Designing a nanobody against a MoaD/ThiS family protein

The target, a MoaD/ThiS family protein from Methanosarcinaceae: MKIRIRTFAKVKDILGADSFLECQEGTSMKELLKALRERAGKSEDQLFSRDGDLHSNLVLMMNGARIYEEDIDSLILAEGDEITLFSPVSGG

The starting nanobody: QVQLVESGGGLVQPRGSLRLSCAASGFTSAIDMVSWYRQAPGKEREMVSTILIGDDDINYSDSVKGRFTISRDNAKNTVYLHMNSLKPEDTAVYYCNAVSEDGQPWGQGTQVTVSS

In silico complex, binder last:
């Protein structure tokens, strides 16, 4: 199954602005994030903590809806799902 | 209450143009991102264009790239979708969505119909 990955700003410099991830049916959001960490390679520290969790300043969305940390372990992806990942630009 | 209101939809001939507006109100925190989505009858909602506010980093779906332009007017707290070279397959209800610390509201939608 194909999952669309859209990123912005600094995240796109690491993961690419718009790409697809091929994965098995039944892949969880947690497994998808692990694959994105592997794709980040040497830059993974810019997106993930040493424990493997997304940095709390990043916004994760699925199909236009924001996904929070407590939901990550339970979410299962489906064909054609769209994942968005970005770092909000703070003022000041 | 945070609120988004879309406007500017209508009936247009092929190769015509429209400008949609997404007016935001009630936000006390900065809006981080605004997106346009569309949903045609019998189809799933799909992303059309997204702008990350502040950086003005913009993404377009492949189906609209080169024809649609997203822009913003901070003084009016409004984001626009400029649609050119319209095709019958662009017929859909267009929705805007904003992401902020205040919430992630959706607008009510505005209908765009491109005659065949």

The site was a stretch of target strands carrying Arg4, Arg6, Phe8, Met61 and Phe86, bordered by helical Lys12 and the loops at Asn63–Arg66 and Pro88–Val89. In the starting model, the binder's CDR1 and CDR2 gathered around the phenylalanines, CDR3 reached Met61 and its neighbouring loop, and the framework met Arg4, Arg6 and Asn63. Numbering is sequential along each chain, without an antibody scheme.

Every structure and outcome here was computed, and none was measured at the bench. Each round mutated the incumbent, the best design so far.

Round 1. D57P scored far below the starting design. Binder Asp57, in CDR2, had packed against target Phe8 and Lys12, hydrogen-bonded to the Ala9 backbone and formed a salt bridge with Lys12. Proline offers neither polar interaction and constrains the backbone, which may explain why the variant could not be placed reliably.

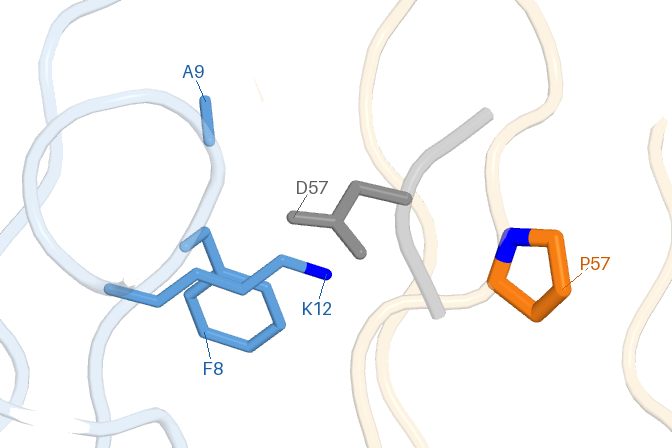
D57P laid onto the earlier pose near target Phe8, Ala9 and Lys12, with the old side chain gray, the new one orange and target residues blue. Dashes in these pictures mark polar contacts in a single prediction; a bond that most other predictions lack is treated as absent in the text.

Round 2. S100D scored above the incumbent and replaced it. In CDR3, Ser100 had lacked a stable contact, whereas Asp100 made a backbone hydrogen bond with target Arg66. Binder Asp32, Leu52 and Gln104 also gained packing against target Phe86, Val89 and Ala65, respectively. No salt bridge appeared, so the benefit may have come from a better-seated loop.

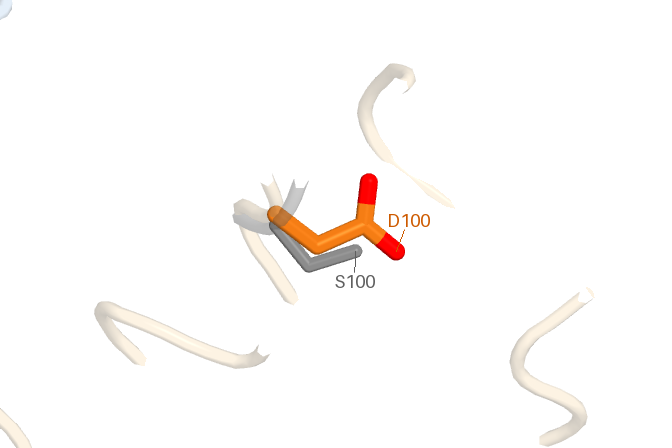
S100D, with no target residue close enough to be drawn.

Round 3. M33Y with L52Y scored below the incumbent. Both tyrosines kept the earlier packing, with Tyr33 in CDR1 adding target Met61, and Tyr52 in CDR2 adding Ala9 and a hydrogen bond to the Ser87 backbone. New polar contacts appeared elsewhere, but binder Met47, Thr50 and Asp55 stopped packing on target Arg6, Phe8 and Val89. The larger rings perhaps displaced their neighbours.

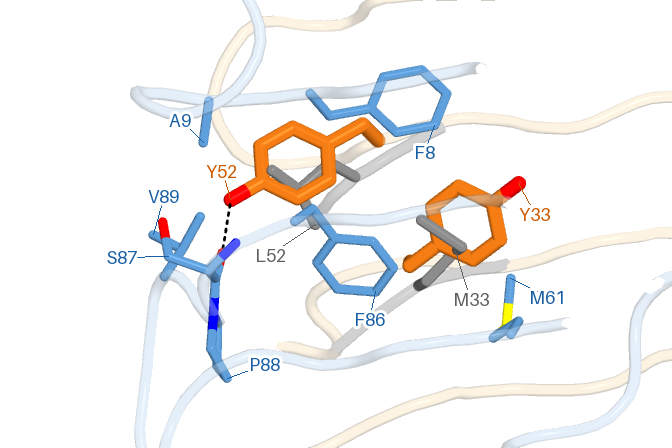
M33Y and L52Y with target Phe8, Met61, Phe86, Ser87 and Val89.

Round 4. D57H scored far below the incumbent, with no dependable binding pose. Histidine can form hydrogen bonds, but it is bulkier than aspartate and lacks the negative charge that had complemented target Lys12.

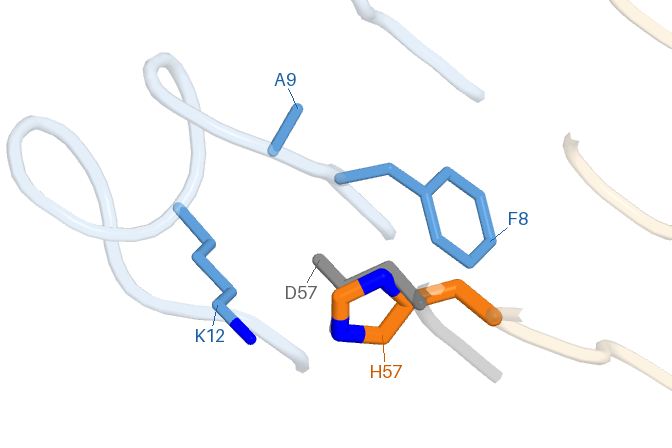
D57H beside target Phe8, Ala9 and Lys12.

Round 5. D57G together with D100N also scored far below, leaving the binder's position uncertain. Glycine removed the carboxylate facing target Lys12, while asparagine neutralised the CDR3 residue near Arg66. The earlier rounds made position 57 the likelier cause, though the effects were not separated.

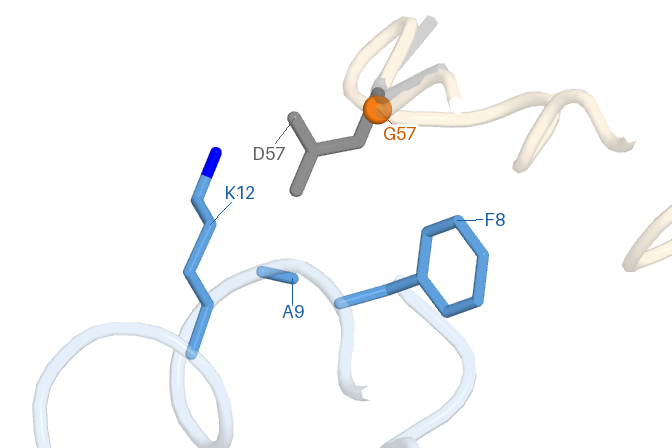
D57G laid onto the earlier pose, with target Phe8, Ala9 and Lys12.

Round 6. M33Y with D100E scored far below the incumbent, and no convincing complex emerged. A rigid ring replaced the flexible methionine on target Phe8 and Phe86, and the acid near Arg66 grew longer. Tyr33 had still allowed a pose in round 3, so Glu100 or the combination may have been responsible.

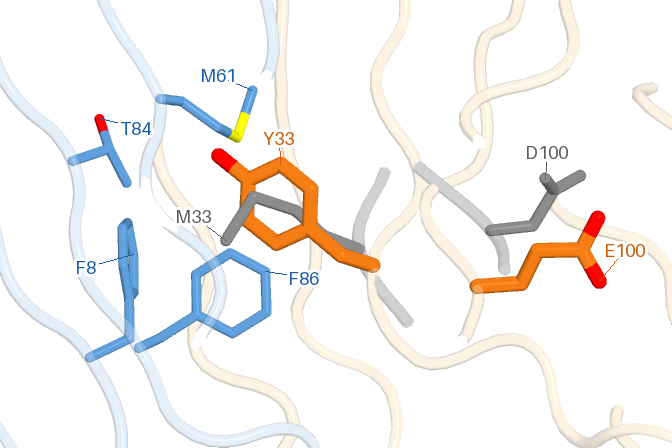
M33Y and D100E, with target Phe8, Met61, Thr84 and Phe86.

Round 7. D57Q scored far below the incumbent and again gave no reliable pose. Glutamine is polar, but longer than aspartate and uncharged. Hydrogen-bonding capacity alone apparently did not suffice beside target Ala9 and Lys12.

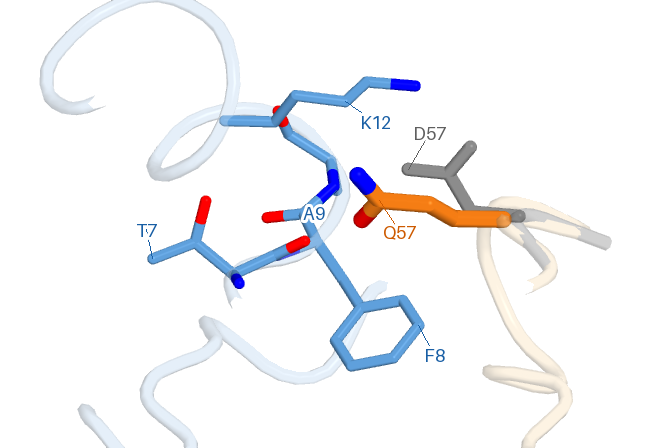
D57Q laid onto the earlier pose, near target Thr7, Phe8, Ala9 and Lys12.

Round 8. D57R with I58M scored far below, without a settled placement on the target. Binder Ile58 had only grazed target Phe8, whereas Asp57 had paired with Lys12. Putting a positive charge opposite that lysine was the more plausible problem, although I58M was never tested alone.

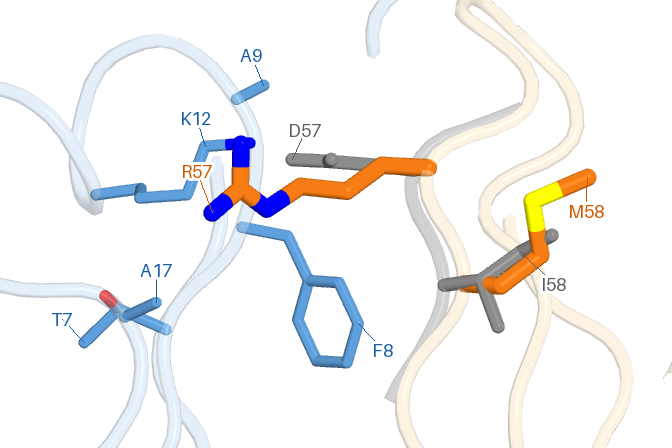
D57R and I58M laid onto the earlier pose, with target Phe8, Ala9, Lys12 and Ala17.

Round 9. D55G scored about level with the incumbent, which stayed. Asp55 in CDR2 had packed on target Val89; glycine scarcely reached it, while binder Leu52 picked up Ala9. This aspartate's side chain seemed dispensable, consistent with an acid contributing little against a hydrophobic residue.

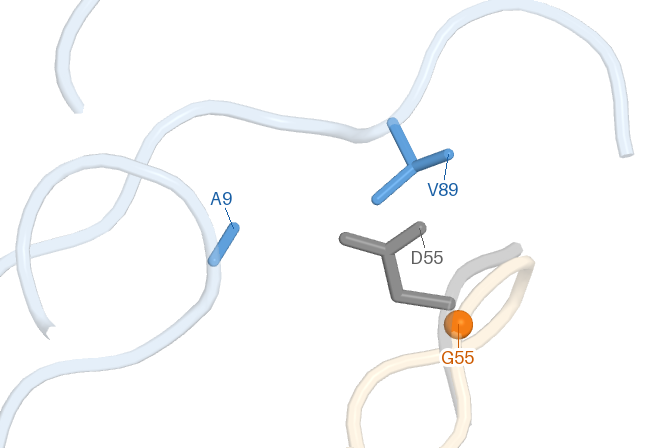
D55G near target Ala9 and Val89.

Round 10. D32G with D55P scored far below the incumbent, and the pose became uncertain. Glycine removed the CDR1 side chain resting on target Phe86 and Pro88, and proline constrained CDR2 beside Val89. Since position 55 had tolerated losing its side chain, the lost packing at 32 or the stiffened loop seemed likelier explanations.

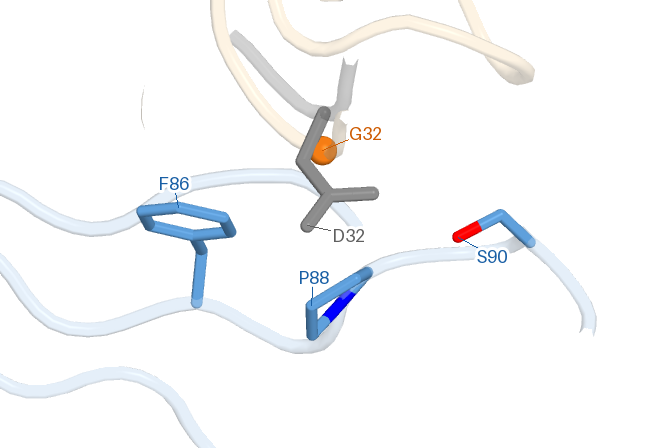
D32G with target Phe86, Pro88 and Ser90.

Round 11. D57E scored below the incumbent. Glutamate retained the Phe8 packing, the Ala9 backbone hydrogen bond and the Lys12 salt bridge, and it also packed on Lys12. It was the only replacement here to preserve either the charge or a credible pose, suggesting that the acid mattered. The contacts did not explain the drop, though the extra methylene may have fitted less comfortably.

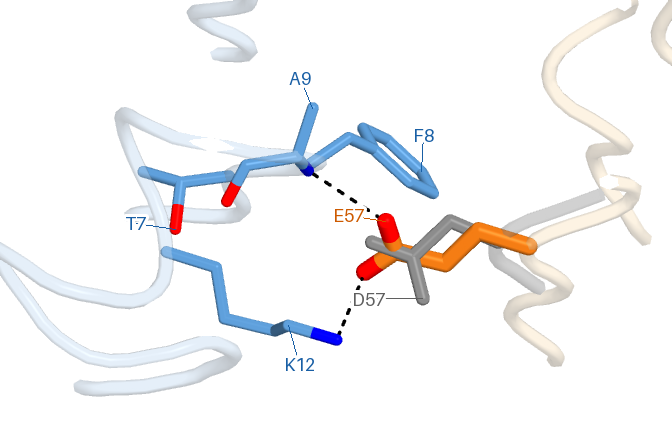
D57E with target Thr7, Phe8, Ala9 and Lys12.

Round 12. Q104N scored above the incumbent and was carried forward. The shorter CDR3 amide kept the hydrogen bonds to the backbone of target Gly64 and Arg66, while giving up packing on Ala65. Binder Met33 gained target Thr84, and framework Tyr37 packed on Asn63 and hydrogen-bonded to the Gly64 backbone. Shortening the side chain possibly let this face of the nanobody settle closer.

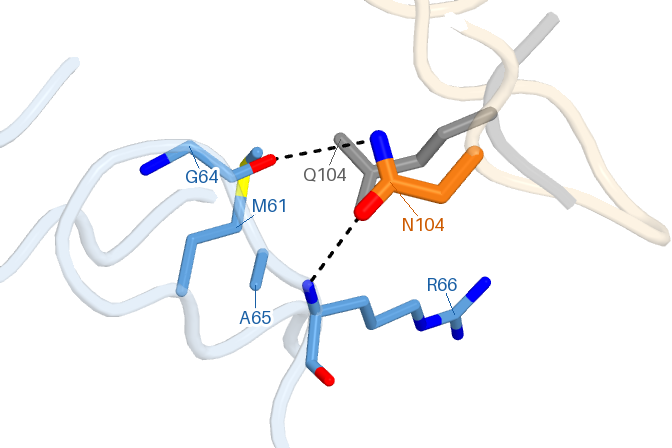
Q104N with target Met61, Gly64, Ala65 and Arg66.

Round 13. L52Y with D55L scored below the incumbent. Tyr52 kept leucine's packing and added hydrogen bonds to the backbone of target Ser87 and Val89, while Leu55 contacted Ala9 instead of Val89. Binder Asp32, Asn59 and Val99 gained contacts too, so the contacts did not account for the loss. Both variants carrying Tyr52 had scored lower, but neither isolated it.

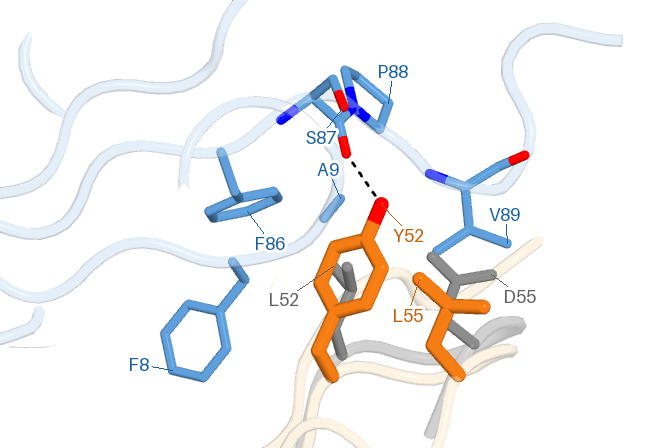
L52Y and D55L with target Phe8, Ala9, Phe86, Ser87 and Val89.

Round 14. A30P with D32W, both in CDR1, scored above the incumbent, and both were kept. Position 30 made no lasting contact before or after. Trp32 retained target Phe86 and Pro88 and extended to Val59 and Arg66, as binder Asn104 lost its Arg66 packing. A broad indole plausibly suited this largely hydrophobic patch better than a carboxylate, but proline could also have helped by shaping the loop.

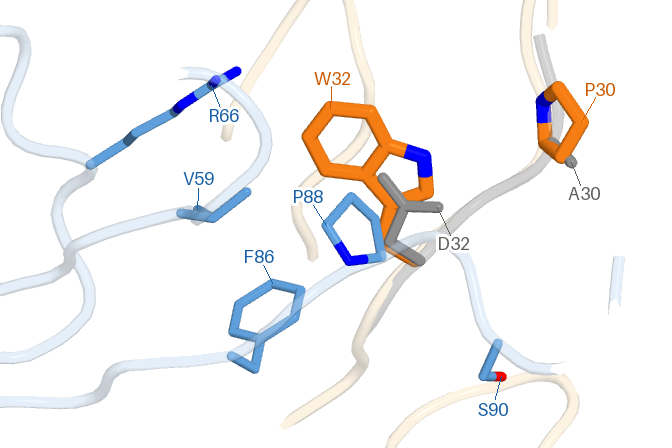
A30P and D32W, with target Val59, Arg66, Phe86 and Pro88.

Round 15. T50I with E101K scored above, giving a new incumbent. The contacts were unchanged: position 50 in CDR2 packed on target Phe8, and position 101 in CDR3 only brushed Arg66. Swapping threonine's hydroxyl for hydrocarbon may have suited the aromatic ring, but the credit could not be assigned to either mutation.

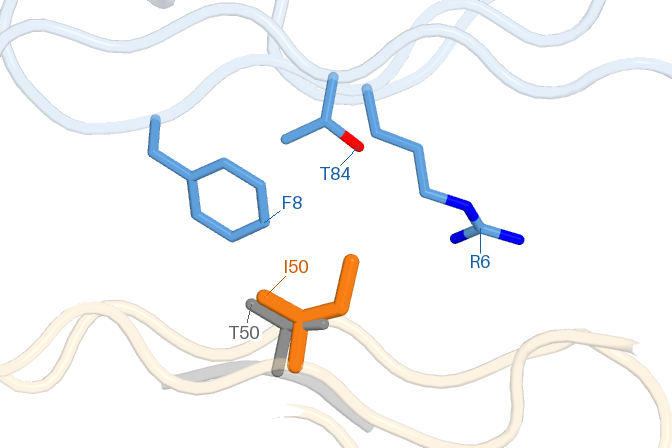
T50I with target Arg6, Phe8 and Thr84.

Round 16. N59Y with N104L scored far below the incumbent. Tyr59 in CDR2 still packed on target Arg6 and Phe8 but lost asparagine's hydrogen bonds to Arg6 and Asp18. Leu104 no longer held the Gly64–Arg66 loop, and binder Met33 and Tyr37 lost their packing on Thr84 and Asn63. Removing polar anchors on both sides of the interface probably caused the fall, in unknown proportions.

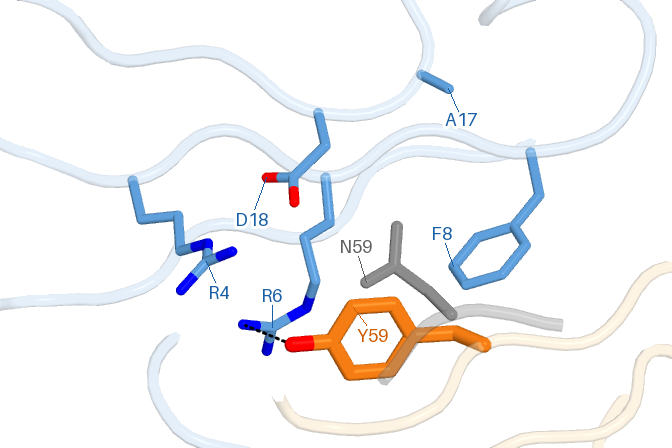
N59Y with target Arg4, Arg6, Phe8 and Asp18.

The best design came from round 15 and carried A30P, D32W, T50I, S100D, E101K and Q104N. It scored far above the start, with a confidently predicted interface.

Its sequence: QVQLVESGGGLVQPRGSLRLSCAASGFTSPIWMVSWYRQAPGKEREMVSIILIGDDDINYSDSVKGRFTISRDNAKNTVYLHMNSLKPEDTAVYYCNAVDKDGNPWGQGTQVTVSS

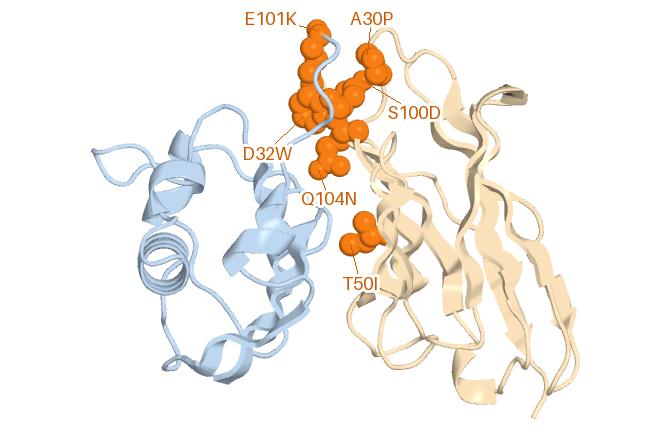
The final complex, with the target pale blue, the binder pale orange and side chains differing from the start as orange spheres.

For this target, the predictions favored a hydrophobic centre with polar anchors around it. Binder Met33, Ile50 and Leu52 covered target Phe8 and Phe86, Val99 lay on Met61, and a large aromatic at 32 spanned Val59, Arg66, Phe86 and Pro88. The clearest preference was for aspartate at binder position 57, facing target Ala9 and Lys12. Short amides suited position 59, against Arg6 and Asp18, and position 104, which joined binder Tyr37 and Asn97 along the backbone of the Gly64 loop. Framework Met47 and Asp62 met target Arg6 and Arg4, though neither was varied. Aspartate was preferred to serine at 100, despite making no steady contact in the final model, and position 55 tolerated glycine.

Above all, the predictions argued against removing the acid at 57. With less certainty, because the mutations came in pairs, they disfavored tyrosine at 33 or 52, glycine at 32 combined with proline at 55, and replacing the amides at 59 and 104 with bulkier, more hydrophobic side chains.